Side-chain requirements of a minibinder for a thioredoxin-like protein

The target is a thioredoxin-like fold domain-containing protein from Bacillota.

Target sequence: MKNVVMLITDWCPHCKRASSWMEELINENPEYSKVEVRVIDEEKEPEAAKKYDYYYVPTYYVGETKVHEGVPTKEIVKNVFEKALE

Starting minibinder sequence: MTFEEMFERFMRRVEELSDEELERKMEAMPAASGFLALSKRGRRVFVEVVAEEEGEEALRRRFEEYARALQ

Modelled complex:
């Protein structure tokens, strides 16, 4: 199981939607709660965020691999959990 | 007003909308939705590219269009 990093900004509505979908997905499949997701807000943790290469939010990394960048869907968020559980 | 100040005002209005209202507006206005997905670095690049290619007045008009879409 791999760790997940989620890059966000504090103003981004797409990041809020992704977070809501993560909650929905965990309620639908509790196995997803085993995935540790570290949320890095680029305004609150700028030095940590600078280590990642992205221009859109939310951006998801599974391990060292960027699996999504930009406007998400619920299926995209589900795929992030699936890749982390592989 | 600087672009940074206009951006901050724009984001304050975004914060005032409920999640449901914002979702509805983003679905209706794809250009504004894409703009809201930019990270801080992404926004800096967008501003620089538009200012270089179209001029600062065009950049201001684009930003005003996005802000109006969320009113």
């Amino acid at each position: 199981m791999k760790n997940v990093v989620m890059l966000i900004t504090d103003w981004c509505p797409h990041c809020k939607r992704a977070s809501s979908w993560m909650e929905e997905l965990i309620n639908e499949n509790p196995e997803y709660s085993k995935v540790e997701v570290r949320v890095i807000d680029e305004e609150k943790e700028p030095e940590a965020a600078k280590k990642y290469d992205y221009y859109y939010v939310p951006t998801y990394y599974v391990g060292e691999t960027k699996v999504h960048e930009g406007v998400p869907t619920k299926e995209i968020v589900k795929n992030v959990f699936e890749k982390a559980l592989e | 007003m600087t672009f940074e100040e206009m951006f901050e005002r724009f984001m304050r209005r975004v914060e005032e909308l409920s999640d449901e209202e914002l979702e509805r507006k983003m679905e209706a206005m794809p250009a504004a939705s894409g703009f809201l997905a930019l990270s801080k670095r992404g926004r800096r690049v967008f501003v620089e590219v538009v200012a270089e290619e179209e001029g600062e007045e065009a950049l201001r008009r684009r930003f005003e269009e996005y802000a109006r879409a969320l009113q």

All structures and binding outcomes described here are computational predictions rather than measurements.

1. The first candidate carries p.Met11Lys/p.Lys40Ser. In the starting binder, the initial baseline, Met11 of helix 1 rests against target Trp11, and the backbone of Lys40 in helix 4 hydrogen-bonds to target Glu42. Predicted affinity increases, and both changes enter the baseline. Both contacts survive, Lys11 adds a salt bridge to target Glu43, and binder Phe7 and Val14 now meet the tryptophan. Fuller burial of that ring may contribute, although the two changes cannot be separated.

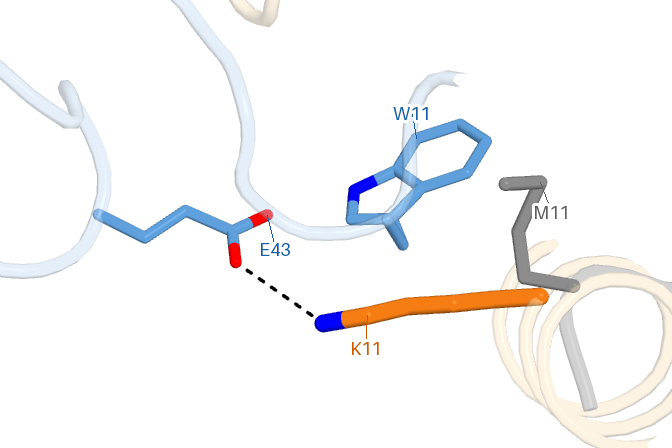
The p.Met11Lys change, with the old side chain in gray, the new one in orange, and target Trp11 and Glu43 in blue. Dashes in these pictures mark polar contacts in a single prediction; the text goes by what most predictions agree on, which may be fewer bonds.

2. In p.Met26Leu/p.Arg41Pro, the helix 2 methionine being replaced contacts target Pro13 and His14, while the helix 4 arginine pairs with target Asp53 and lies against Tyr55. The candidate underperforms in silico and is dropped. It has no reliably modelled position on the target, but proline cannot form the salt bridge and may distort the local backbone.

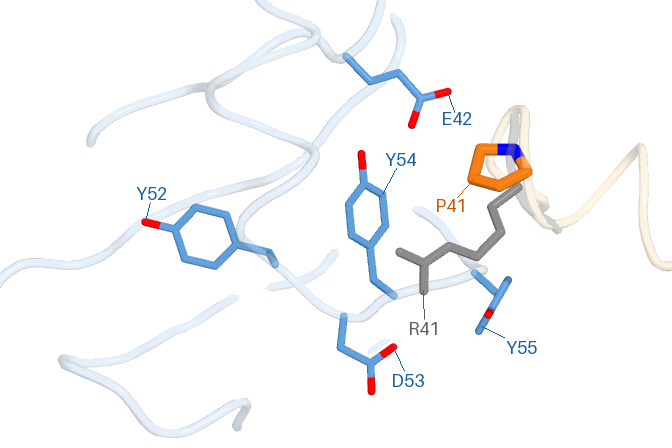
The p.Arg41Pro change beside target Glu42 and Tyr52 to Tyr55.

3. The pair p.Phe7Asp/p.Leu22Phe alters two hydrophobic contacts, those of binder Phe7 with target Trp11 and of Leu22, in helix 2, with target Pro13. It is predicted to impair binding severely, so the baseline stands. No dependable complex emerges. Aspartate is probably a poor neighbor for the indole ring, and phenylalanine may crowd the proline.

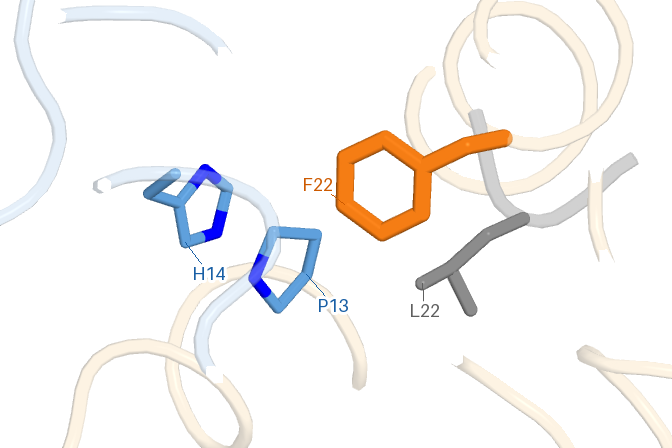
The p.Leu22Phe change near target Pro13 and His14.

4. Next, p.Leu38Ala/p.Arg43Thr replaces a loop leucine lying against target Tyr56 and a helix 4 arginine that only grazes target Trp11. This is a much poorer predicted binder and is discarded. Its placement is uncertain. Alanine may be too short to cover the tyrosine, while threonine is generally less favorable in a helix than arginine.

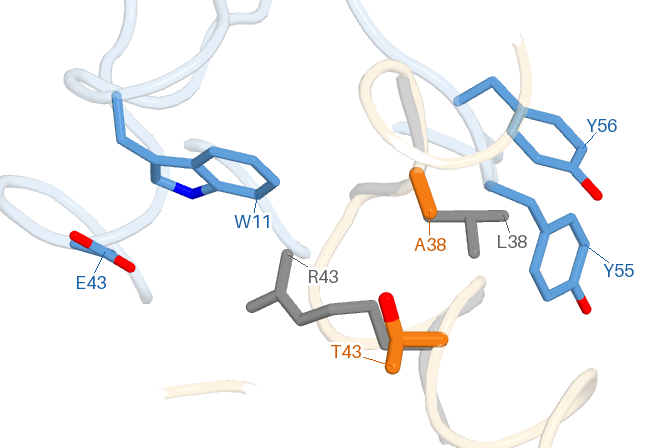
The p.Leu38Ala/p.Arg43Thr changes with target Trp11, Glu43, Tyr55 and Tyr56.

5. Candidate p.Glu23Val/p.Leu38Ile varies the same leucine at target Tyr56, along with a helix 2 glutamate that forms a salt bridge with target Arg17. Predicted affinity decreases sharply, and neither change is kept. Without a trustworthy complex, the cause remains open: either the lost charge or branching close to the loop backbone could matter.

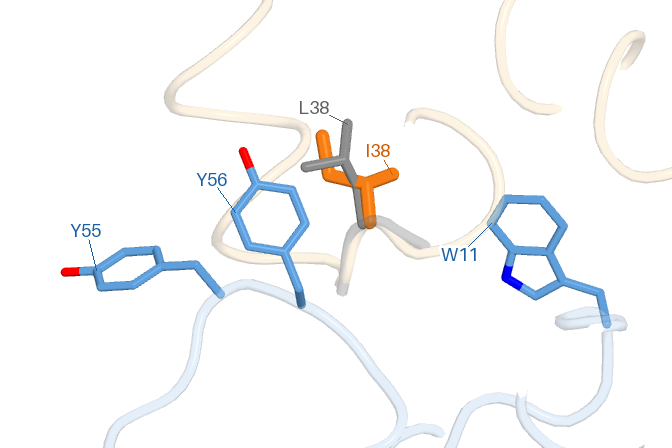
The p.Leu38Ile change with target Trp11, Tyr55 and Tyr56.

6. The changes p.Gly42Tyr/p.Arg43Leu fall in helix 4, where the glycine brushes target Tyr55 and the arginine brushes target Trp11. Together they are predicted to be very harmful and are rejected. The binder cannot be placed with confidence. A position with little contact may still have little room, so the tyrosine could be obstructive.

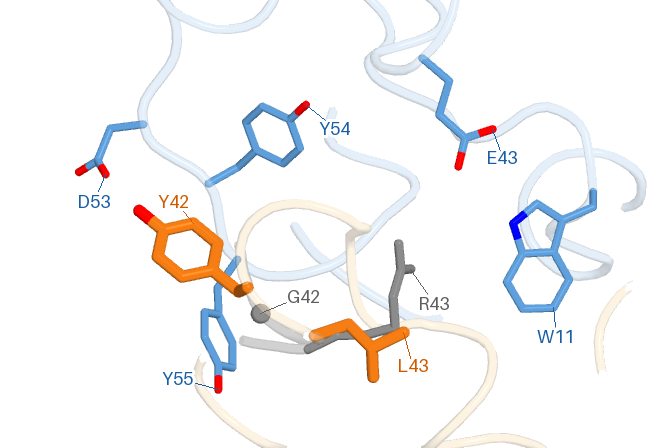
The p.Gly42Tyr/p.Arg43Leu changes with target Trp11, Glu43 and Asp53 to Tyr55.

7. In helix 1, p.Phe10Ile/p.Glu15Arg replaces a phenylalanine with no persistent target contact and a glutamate that leans on target Trp11. The candidate greatly outperforms the baseline in silico and replaces it. Arg15 keeps the tryptophan contact and gains a salt bridge to target Asp10, whereas Ile10 still has no steady partner. Charge reversal beside an acidic residue is the likeliest explanation, though Ile10 could help through the binder's own packing.

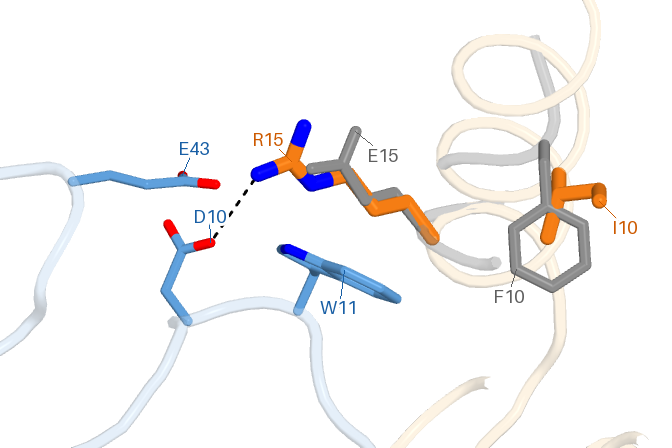
The p.Phe10Ile/p.Glu15Arg changes with target Asp10, Trp11 and Glu43.

8. With p.Met29Ser/p.Gly34Ala, the affected residues are a loop methionine lacking stable target contact and a helix 3 glycine at the edge of target Tyr56. The pair is predicted to improve binding and is carried forward. The contacts are essentially unchanged and do not explain the gain. Alanine may stabilize helix 3, as it favors helical structure more than glycine does.

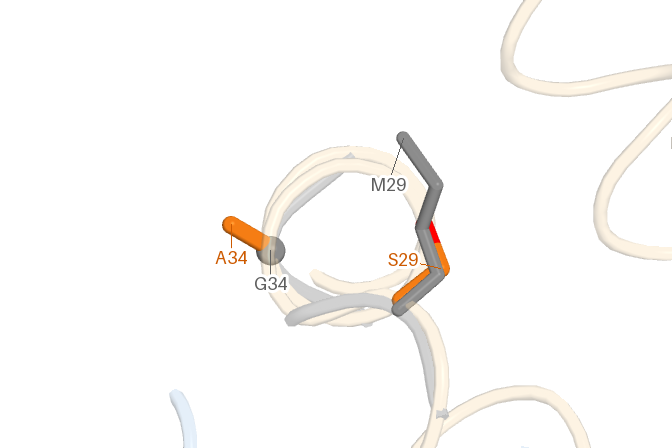
The p.Met29Ser/p.Gly34Ala changes, with no target residue near enough to be drawn.

9. Candidate p.Lys11Tyr/p.Val14Leu enlarges two helix 1 residues that touch target Trp11, the lysine also pairing with target Glu43. It underperforms badly in silico and is set aside. Both new residues reach the tryptophan, but the salt bridge disappears, and binder Phe7 and Arg15 lose contact with the ring. The added bulk appears to displace neighbors from a closely fitted cluster.

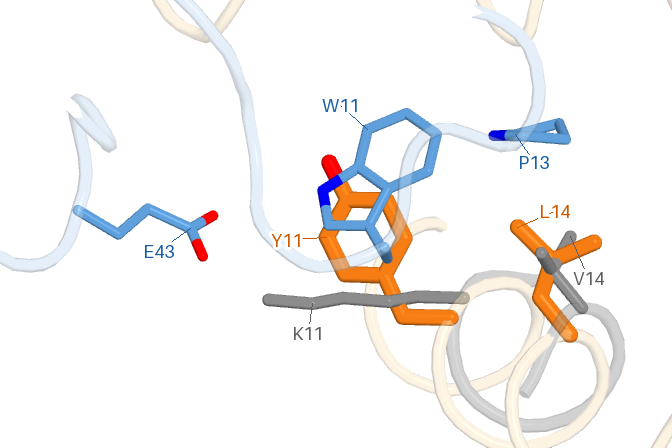
The p.Lys11Tyr/p.Val14Leu changes with target Trp11, Pro13 and Glu43.

10. In p.Leu38Met/p.Ser40Arg, the outgoing leucine contacts target Tyr56, and the serine hydrogen-bonds to target Glu42 through both backbone and side chain. Predicted affinity is about the same, so the baseline is retained. Met38 preserves the tyrosine contact, and Arg40 keeps only the backbone bond. Flexible methionine apparently substitutes for leucine, and the serine hydroxyl seems dispensable.

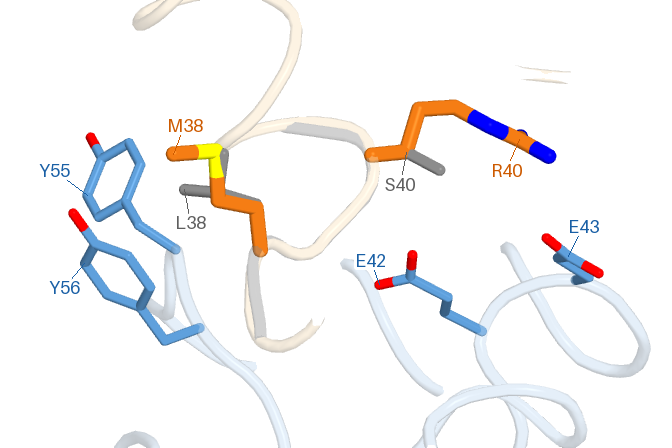
The p.Leu38Met/p.Ser40Arg changes with target Glu42, Glu43, Tyr55 and Tyr56.

11. The next pair is p.Leu36Val/p.Ser39Trp. Binder Leu36, in helix 3, sits against target Trp11 and Pro13. Loop residue Ser39 nestles against target Tyr54 and Tyr55, bonding to the latter's backbone through its own backbone and hydroxyl. The candidate is a far poorer predicted binder and is abandoned. No credible bound arrangement is found. Tryptophan lacks the hydroxyl and probably overfills the site, while valine may reach its partners less well.

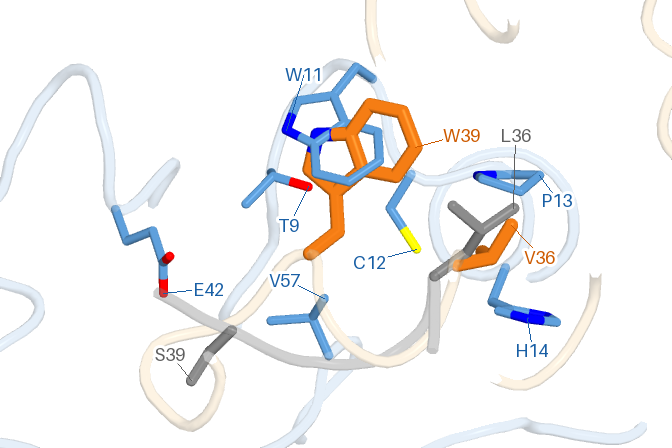
The p.Leu36Val/p.Ser39Trp changes overlaid on the baseline pose, with target residues including Trp11, Pro13, Glu42 and Val57.

12. Candidate p.Leu36Phe/p.Arg41Lys revisits the leucine at target Trp11 and Pro13 and the arginine at target Asp53 and Tyr55. The changes are predicted to be harmless but offer no advantage, and are not adopted. Both replacements reproduce the old contacts, suggesting that hydrophobic bulk and positive charge are what these positions respectively need. Binder Lys11 loses its salt bridge to target Glu43, so that bridge may not be essential.

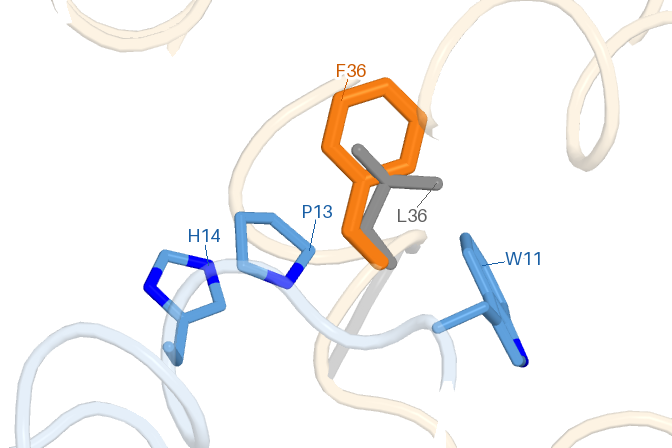
The p.Leu36Phe change with target Trp11, Pro13 and His14.

13. The pair p.Val14Glu/p.Gly42Leu replaces the valine against target Trp11 and the glycine that skims target Tyr55. Predicted affinity decreases steeply, leaving the baseline in place. The complex is too uncertain for contacts to be read. A carboxylate within the hydrophobic cluster and crowding at binder position 42 are both plausible causes.

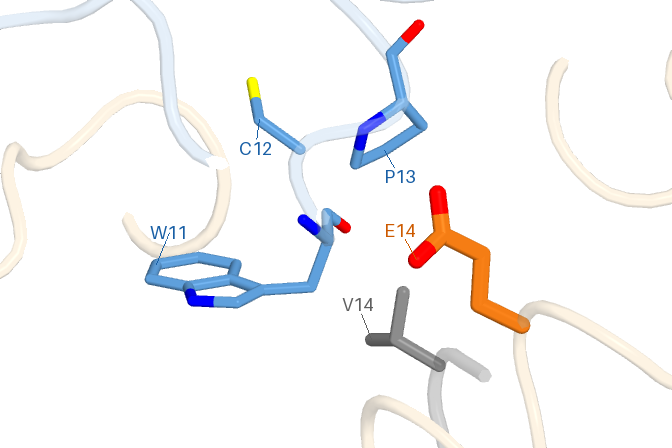
The p.Val14Glu change beside target Trp11, Cys12 and Pro13.

14. In p.Phe7Tyr/p.Ala37Asn, the original phenylalanine contacts target Trp11, and the helix 3 alanine shares a backbone hydrogen bond with target Val57. The pair is predicted to impair binding greatly and is not kept. Yet both interactions persist, Asn37 also touches target His14, Tyr56 and Gly70, and binder Arg15 gains a salt bridge to target Glu43. The contacts do not account for the loss, though burying polar groups without new hydrogen bonds could be costly.

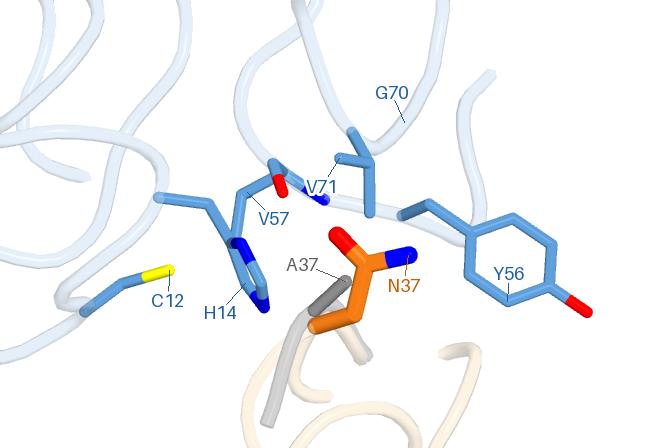
The p.Ala37Asn change among target residues including His14, Tyr56, Val57 and Gly70.

15. Candidate p.Leu36Asp/p.Ser39Met exchanges the leucine covering target Trp11 and Pro13 and the serine bonded to the backbone of target Tyr55. It underperforms by a wide margin in silico and is discarded. Its binding mode is unresolved. Aspartate would bring charge to a nonpolar surface, and methionine cannot reproduce the hydroxyl's bond, so either could be responsible.

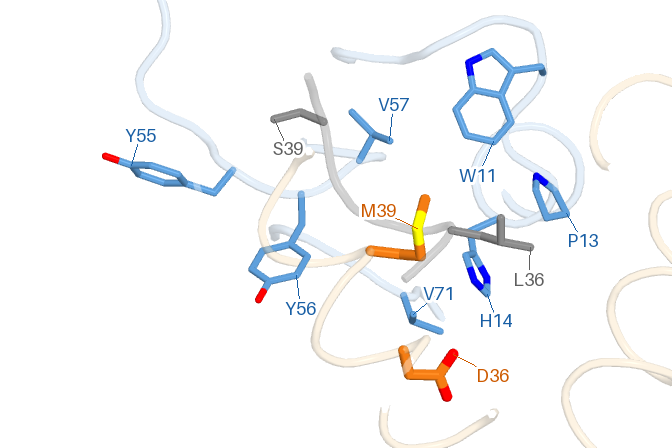
The p.Leu36Asp/p.Ser39Met changes overlaid on the baseline pose, with target residues including Trp11, Pro13 and Tyr55.

16. The changes p.Ser39Phe/p.Arg41Val remove the serine at target Tyr54 and Tyr55 and the arginine engaging target Asp53 and Tyr55. They are predicted to be strongly harmful, and the baseline holds. Phe39 keeps the backbone bond and tyrosine contacts and also reaches target Glu42 and Val57, while Val41 still touches target Tyr55. However, the hydroxyl's bond and the salt bridge are gone, and the extra packing apparently cannot compensate.

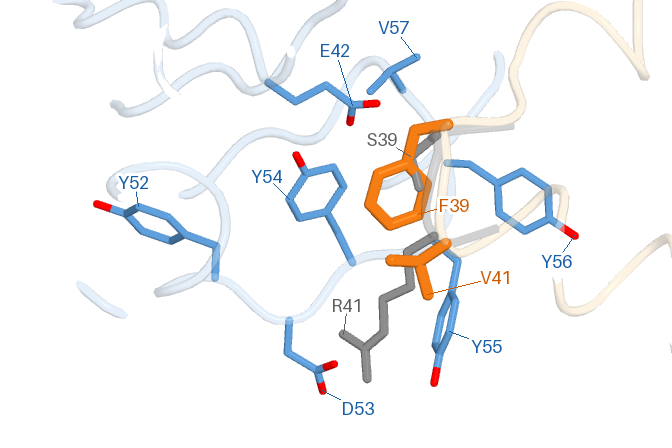
The p.Ser39Phe/p.Arg41Val changes with target Glu42 and Tyr52 to Val57.

The best design overall is candidate 8, a far better predicted binder than the starting sequence, with a confidently modelled interface. It combines the changes of candidates 1, 7 and 8: p.Phe10Ile/p.Met11Lys/p.Glu15Arg/p.Met29Ser/p.Gly34Ala/p.Lys40Ser.

Final minibinder sequence: MTFEEMFERIKRRVRELSDEELERKMEASPAASAFLALSSRGRRVFVEVVAEEEGEEALRRRFEEYARALQ

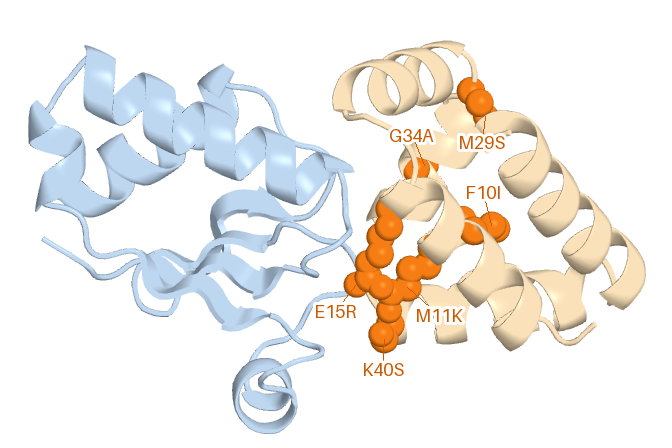
The final complex, with the target in pale blue, the binder in pale orange and side chains that differ from the start as orange spheres.

Because every candidate pairs two changes, the preferences of individual positions remain inferences. Around target Trp11, Pro13 and His14, the predictions favor a closely fitted hydrophobic surface, formed by binder Phe7, Val14, Leu22, Met26 and leucine or phenylalanine at position 36, with Ser33 hydrogen-bonding to the histidine. They also favor long, positive side chains at binder positions 11 and 15, which can lie along the tryptophan while reaching target Glu43 and Asp10. Binder Asp19 provides a further salt bridge, to target Lys16.

Along target Asp53 to Val57, the favored binder makes backbone hydrogen bonds through the small residues Ala37 and Ser39. It places leucine or methionine at position 38 against target Tyr56, arginine or lysine at 41 against target Asp53, and Val45 against target Tyr55. Binder position 40 is more permissive, since its backbone bonds to target Glu42 with each side chain tried.

The predictions disfavor designs with acidic residues at binder positions 7, 14 or 36, added bulk at 11 and 14 together, larger residues at 37, 39 or 42, a short or beta-branched residue at 38, or no positive charge at 41. Overall, they favor complementary charge and close fit over simply touching more of the target.